A binder at this site faces a mixed chemical problem. The target, a DUF2283 domain-containing protein from Ignisphaera, presents strands bearing aliphatic and aromatic side chains beside a polar, acidic loop, and any polar group buried there gives up water and needs a new partner. The binder was a nanobody of 118 residues. All complexes were modelled, so every binding outcome is a prediction rather than a measurement.

Target sequence: MSESVEREARRQLVVYLDELEHAFIRYDEISDTLYINLSNEEADETLLLENNIIVHVKNNRIIGLTILDLLRRVKEA

Starting nanobody: QVQLQESGGGLVQAGGSLRLSCAGSGRTSGVALMAWFRQAPGKEREFVSSISPSNGSTVYRDSVKGRFTIARDNAANAVYLQMNSLKPEDTAVYYCAAIGSSPHSLYWGQGTQVTVSS

Computed backbone of the complex, before any changes:
């Protein structure tokens, strides 16, 4: 703790570039949602971030991203 | 395919309470998170709360902490959002969502209206 403020540990996750290079990317117009699938493995952790990005994780490796309200974000930026 | 049906919305005075329900049907295995989102007129859809079906872990948007409680009924394949101390700014259509673990799909219910009058 305690004689000094511990520097907060930021969560670090790994991306394999070969998986990113071959990622499957799909946009769903009905829900305005972008899916980026890096691996078909079953996620062991799913993180729903406050900016409405969903991170799918397996063994500390990002295996997918789901981005809600994609075009709404772009138009309003 | 997961099918979601929300219920429990309505009109309530400020300070009141409502309990939303989300019933899941179809293929419900492989769901990594169940979540509630809301969208007020003219605003972006925003996260409200989530629960992990496997370990019960919960997350809340800061503005609802202490007022809203998410819970899962494993026997009923249902997720609930207990909303207490409601405020006019909680007025929105509330959506239930299921987030798949493989494939990483997102399924939405049709929404239920919550209106909080001052």
């Amino acid at each position: 703790m305690s004689e000094s403020v511990e520097r907060e540990a930021r969560r670090q996750l790994v991306v394999y570039l070969d998986e990113l290079e071959h990622a499957f990317i799909r946009y769903d117009e009905i829900s305005d949602t972008l899916y980026i699938n890096l691996s078909n493995e079953e996620a062991d952790e799913t993180l729903l971030l406050e900016n409405n990005i969903i991170v799918h994780v397996k063994n500390n490796r990002i295996i997918g991203l789901t981005i809600l309200d994609l075009l709404r974000r772009v138009k309003e930026a | 395919q997961v099918q979601l049906q929300e219920s429990g919305g309505g009109l309530v005075q400020a300070g009141g309470s409502l309990r939303l329900s989300c019933a899941g049907s179809g293929r419900t295995s492989g769901v990594a998170l169940m979540a509630w989102f809301r969208q007020a007129p003219g605003k972006e859809r925003e996260f409200v709360s989530s629960i992990s079906p496997s370990n019960g872990s919960t997350v809340y948007r800061d503005s609802v902490k202490g007022r809203f409680t998410i819970a899962r009924d494993n026997a009923a394949n249902a997720v609930y959002l207990q909303m207490n101390s409601l405020k006019p700014e909680d007025t929105a259509v509330y959506y239930c969502a299921a987030i798949g673990s493989s494939p990483h799909s997102l399924y939405w219910g049709q929404g239920t209206q919550v209106t909080v009058s001052s």

Numbering runs sequentially along each chain, not by an antibody scheme. Every substitution was made in the nanobody, and each mutant was built from and compared with the best design so far.

L106S, in CDR3, was predicted to be damaging. The leucine had rested against target Y35, I54 and L68, and with serine no reliable complex emerged. A small hydroxyl side chain probably covered this hydrophobic patch poorly.

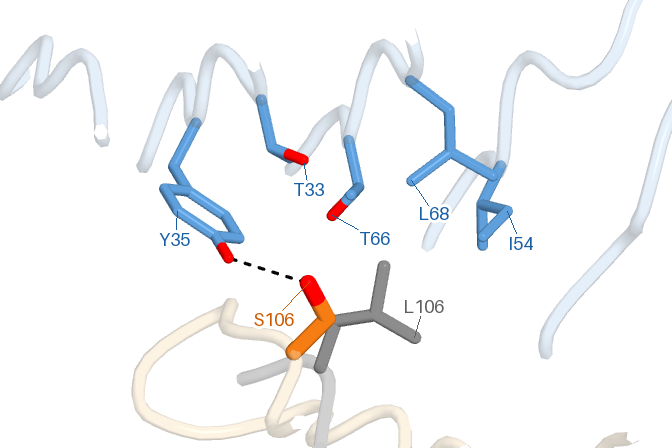
L106S near target Y35, I54 and L68, with the old side chain gray, the new one orange and target residues blue. The close-ups each come from a single predicted structure, whose polar contacts are dashed; only those that persist from model to model count as bonds in the text.

The CDR3 pair S101W and S105N underperformed in silico. S101 had made a backbone-to-backbone hydrogen bond with target A43, while S105 only grazed target Y35. The mutant could not be placed with confidence, so crowding by tryptophan was only a possible cause.

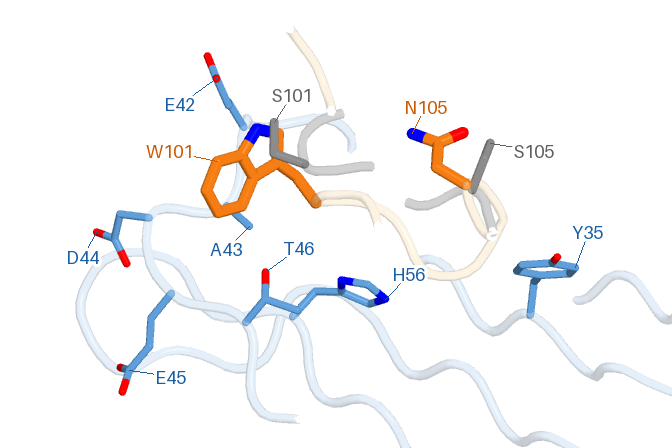
S101W and S105N laid onto the earlier pose, near target Y35, E42 and A43.

A32T, in CDR1, was predicted to be tolerated. Alanine had leaned on target T46, and threonine hydrogen-bonded to it, while binder H104 gained contact with target Y35. The new bond may merely have repaid the cost of taking a hydroxyl out of water. It was not kept.

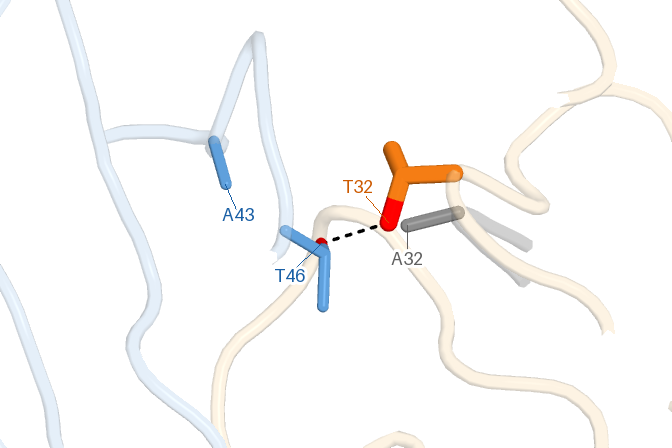
A32T beside target A43 and T46.

With S101E and L106K, computed binding went down, and no dependable pose remained. Glutamate would have brought negative charge toward target E42, and lysine a charge onto the hydrophobic patch that leucine had covered. Either could have been responsible.

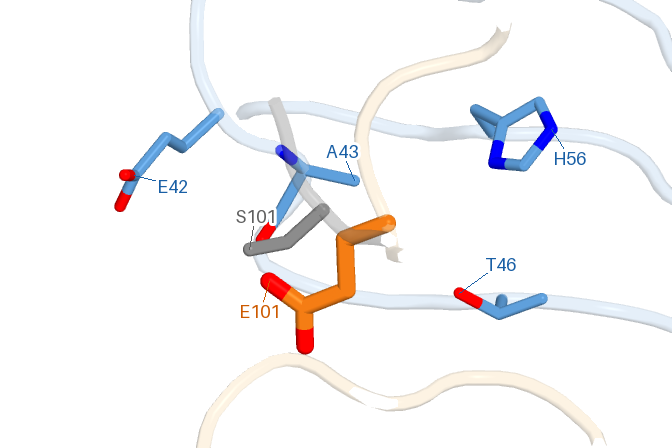
S101E near target E42, A43, T46 and H56.

S102W with L106V, both in CDR3, was predicted to be highly advantageous. Serine had hydrogen-bonded to the backbone of target N40 and touched E42, whereas tryptophan lay across N37, N40, E41 and E42. Even a polar loop offers carbon surface to a broad ring. Valine kept contact with target L68, gave up I54 and traded packing on Y35 for a backbone hydrogen bond to it. Binder framework E44 lost contact with target R72. The substitutions could not be credited separately, and both were carried forward.

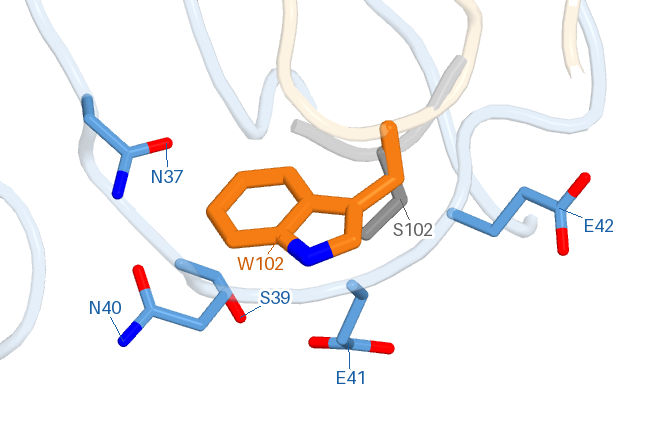
S102W against target N37, N40, E41 and E42.

S101N was predicted to be harmful. In the best design so far, the serine also hydrogen-bonded to target E42. Asparagine touched E42 and A43 and preserved the backbone bond to A43, but lost the bond to E42, suggesting that the short hydroxyl had the better geometry.

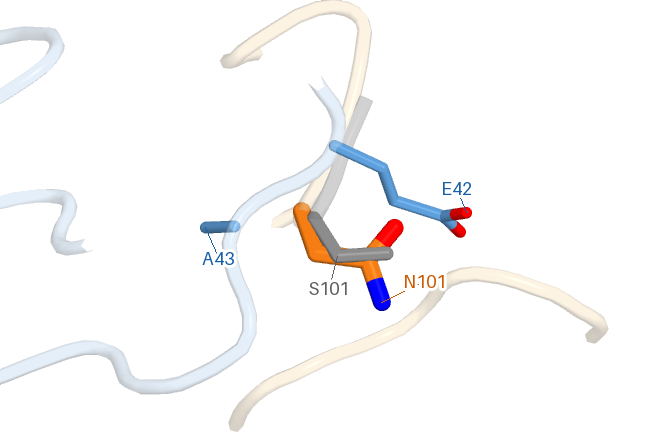
S101N beside target E42 and A43.

Combining A35F in CDR1 with I99T in CDR3 sent computed binding sharply down. Alanine had scarcely reached target L48; phenylalanine met target I54, which threonine, unlike isoleucine, now only brushed. The binder shifted, and although its E44 regained target R72, its framework F37 and W108 lost target L48 and L68, respectively. Excess bulk, lost hydrophobic packing or both may have unseated it.

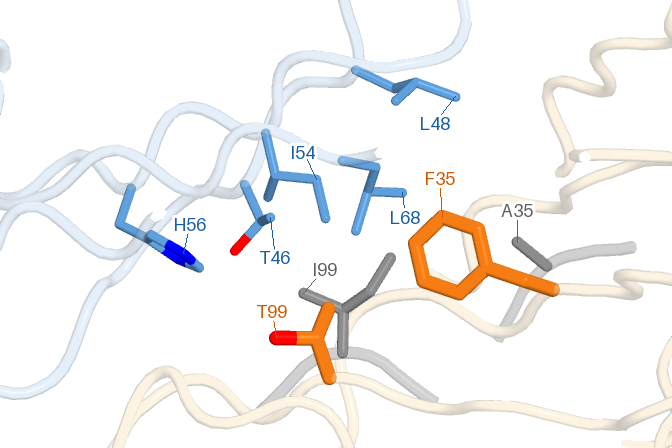
A35F and I99T near target L48, I54 and L68.

S54K in CDR2 with I99V was predicted to be harmless. Neither residue at binder position 54 made lasting contact. Valine still met target I54 and also touched T46, so a smaller branched hydrocarbon appeared adequate. The pair was not adopted.

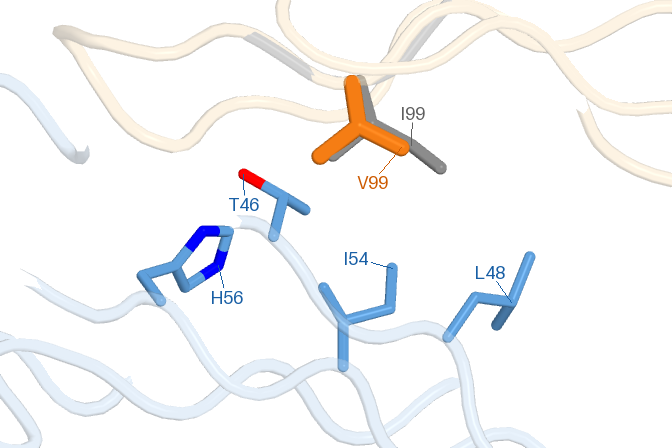
I99V near target T46, L48, I54 and H56.

G100E, in CDR3, left computed binding essentially unchanged and was not retained. Glycine and glutamate alike only skimmed target H56, so the added charge apparently found little to attract or repel.

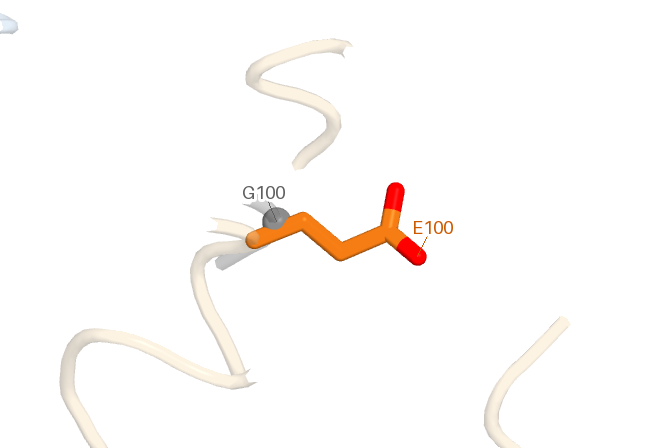
G100E, with no target residue close enough to be drawn.

S54K together with S105D outperformed the best design so far in silico. The lysine again found no stable partner, but aspartate replaced serine's marginal contact with target Y35 by a salt bridge to target R26. Binder H104 lost its hydrogen bond to the backbone of target E41. The salt bridge was the likelier source of the gain, though S105D was never tested alone. Both substitutions were carried forward.

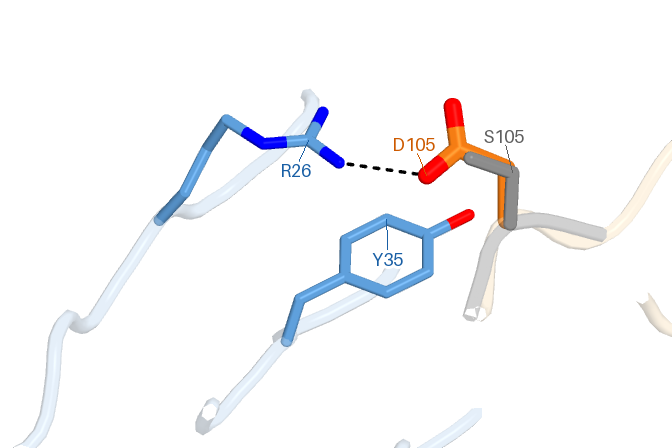
S105D with target R26 and Y35.

H104P, in CDR3, was predicted to be tolerated. Histidine had lain against target H56 and I63, and proline retained only H56, suggesting that the I63 contact was dispensable. Histidine nevertheless stayed.

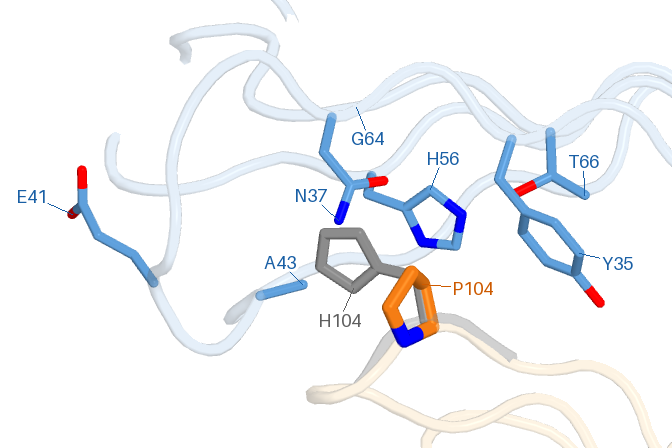
H104P near target Y35, E41 and H56.

Computed binding fell with I99S and G100T. Serine barely reached target T46, I54 and H56, while threonine remained as peripheral as glycine. New contacts from binder L33, K54 and S101 to target L48, D44 and A43, respectively, did not compensate. Lost hydrophobic packing on target I54 was the most plausible cause.

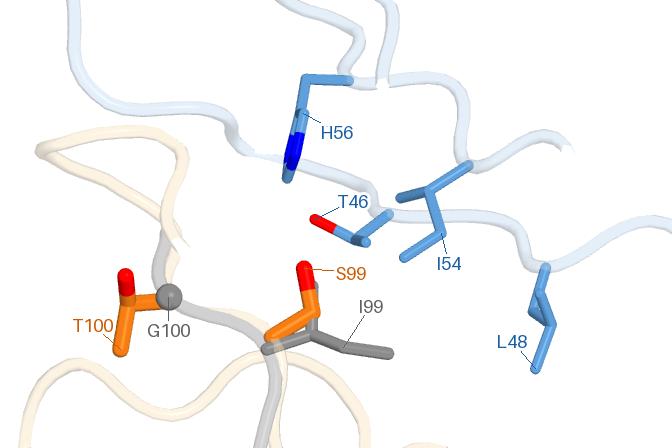
I99S and G100T near target T46, I54 and H56.

L33K in CDR1 with S101D was predicted to be severely damaging. Leucine had rested on target T46, and serine had bonded to target E42 and A43. No trustworthy pose was obtained, but burying lysine or setting aspartate beside E42 could each have been costly.

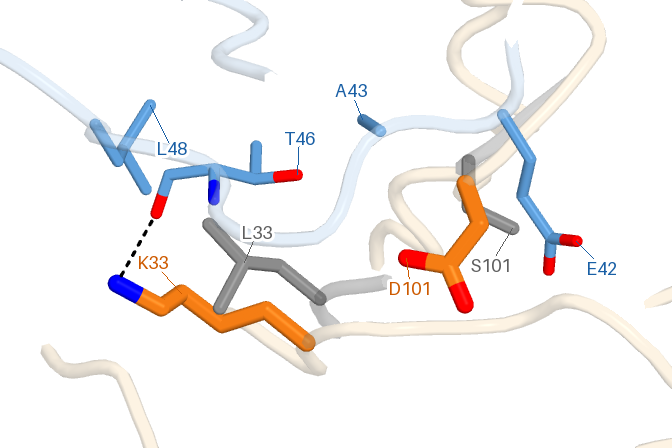
L33K and S101D near target E42, A43, T46 and L48.

A32F with I99P underperformed by a wide margin in silico. The original residues had touched target T46 and I54, respectively, and the mutant had no convincing placement. Phenylalanine may have been too large, or proline may have distorted the base of CDR3.

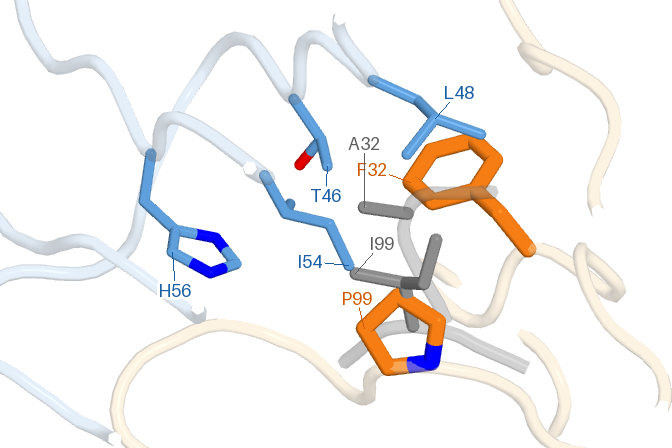
A32F and I99P near target T46, L48 and I54.

L33P with S101R was predicted to be harmful. Proline still touched target T46. Arginine exchanged serine's hydrogen bond to target E42 for a salt bridge, kept the backbone pairing with A43 and added a bond to that residue's backbone. Binder I99 gained target T46 and L48, while binder A32 lost T46. These largely attractive contacts did not explain the decline.

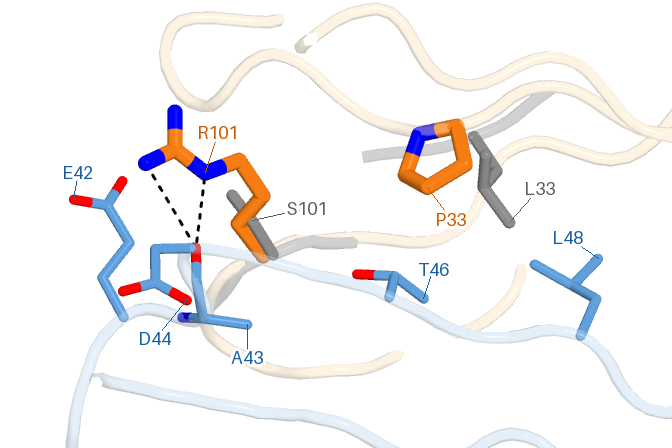
L33P and S101R near target E42, A43 and T46.

With the CDR1 substitutions A32L and L33I, computed binding dropped steeply. Isoleucine kept target T46, which binder I99 also picked up, but L32 met target A43 and E45 instead. Binder S101 lost its hold on target E42, and W102 lost target E41. The reshaped CDR1 seemed to have disturbed CDR3's fit against the loop.

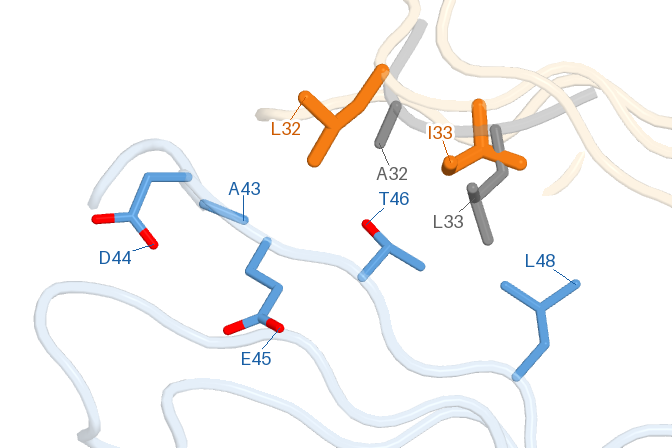
A32L and L33I near target A43, E45 and T46.

L33S with S101N was predicted to be very damaging. S33 hardly touched target T46 and L48, binder A32 lost T46, and asparagine again lacked the hydrogen bond to target E42. Binder S50 and D62 gained contacts with target L48 and E50, respectively. Since S101N alone had cost less, albeit in an earlier design, removing the leucine probably added to the harm.

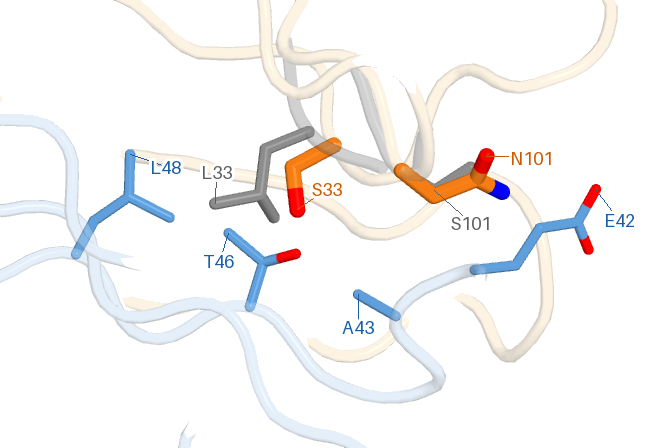
L33S and S101N near target E42, A43, T46 and L48.

A35V was predicted to be helpful and was carried forward. Where alanine had only just reached target L48, valine packed against it. The extra methyl groups probably filled a small hydrophobic gap without the bulk of the phenylalanine tried earlier.

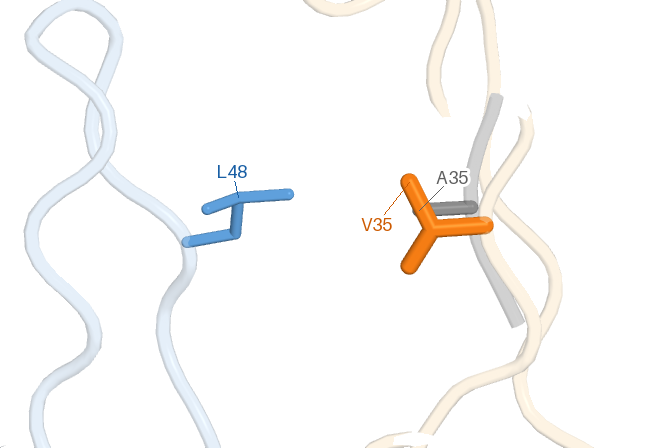
A35V beside target L48.

G30W in CDR1 with S57A in CDR2 underperformed in silico. Glycine had grazed target E42, but tryptophan found no steady partner, nor did either residue at binder position 57. Binder A32 lost target T46, perhaps because replacing a flexible glycine altered CDR1, though the contacts left the cause uncertain.

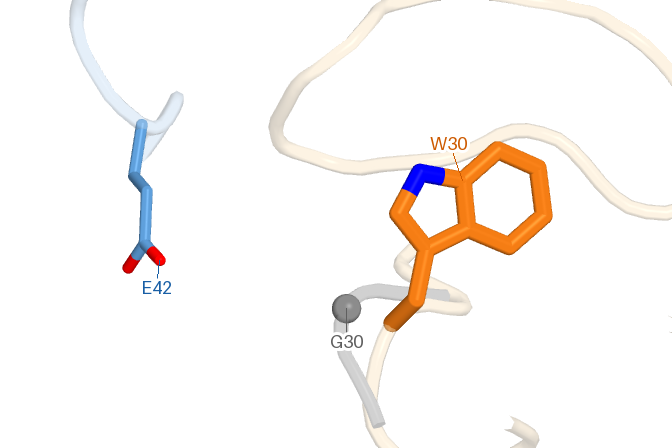
G30W near target E42.

The best design overall carried A35V, S54K, S102W, S105D and L106V. It had a confidently modelled interface and was predicted to bind far better than the starting nanobody.

Final nanobody: QVQLQESGGGLVQAGGSLRLSCAGSGRTSGVALMVWFRQAPGKEREFVSSISPKNGSTVYRDSVKGRFTIARDNAANAVYLQMNSLKPEDTAVYYCAAIGSWPHDVYWGQGTQVTVSS

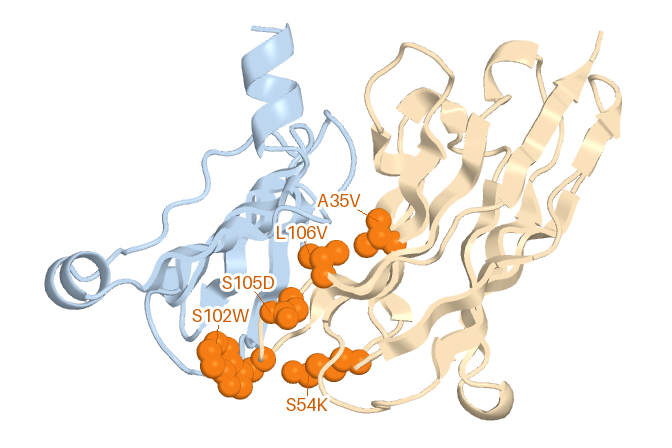
The final complex, with the target pale blue, the binder pale orange and side chains that differ from the start as orange spheres.

Against this target, the predictions favored hydrophobic cover of the strands. Binder V35, F37 and F47 met target L48, binder F37 and W108 met target L68, and isoleucine or valine at binder position 99 met target I54. Binder position 106 did best as a branched hydrocarbon, with its backbone bonded to target Y35. Along the acidic loop, the favored arrangement was a broad aromatic at binder position 102 and serine at 101, bonded to target E42 and A43. Around the edges, binder D105 paired with target R26, and framework R45 bonded to target N52 and D69.

The predictions also favored a small residue at binder position 32 and leucine at 33, while 100 and 104 accepted the single replacements tried. They argued against polar residues at 99 or 106, any of the tested replacements for S101, and large additions to CDR1, although much of that evidence came from paired substitutions.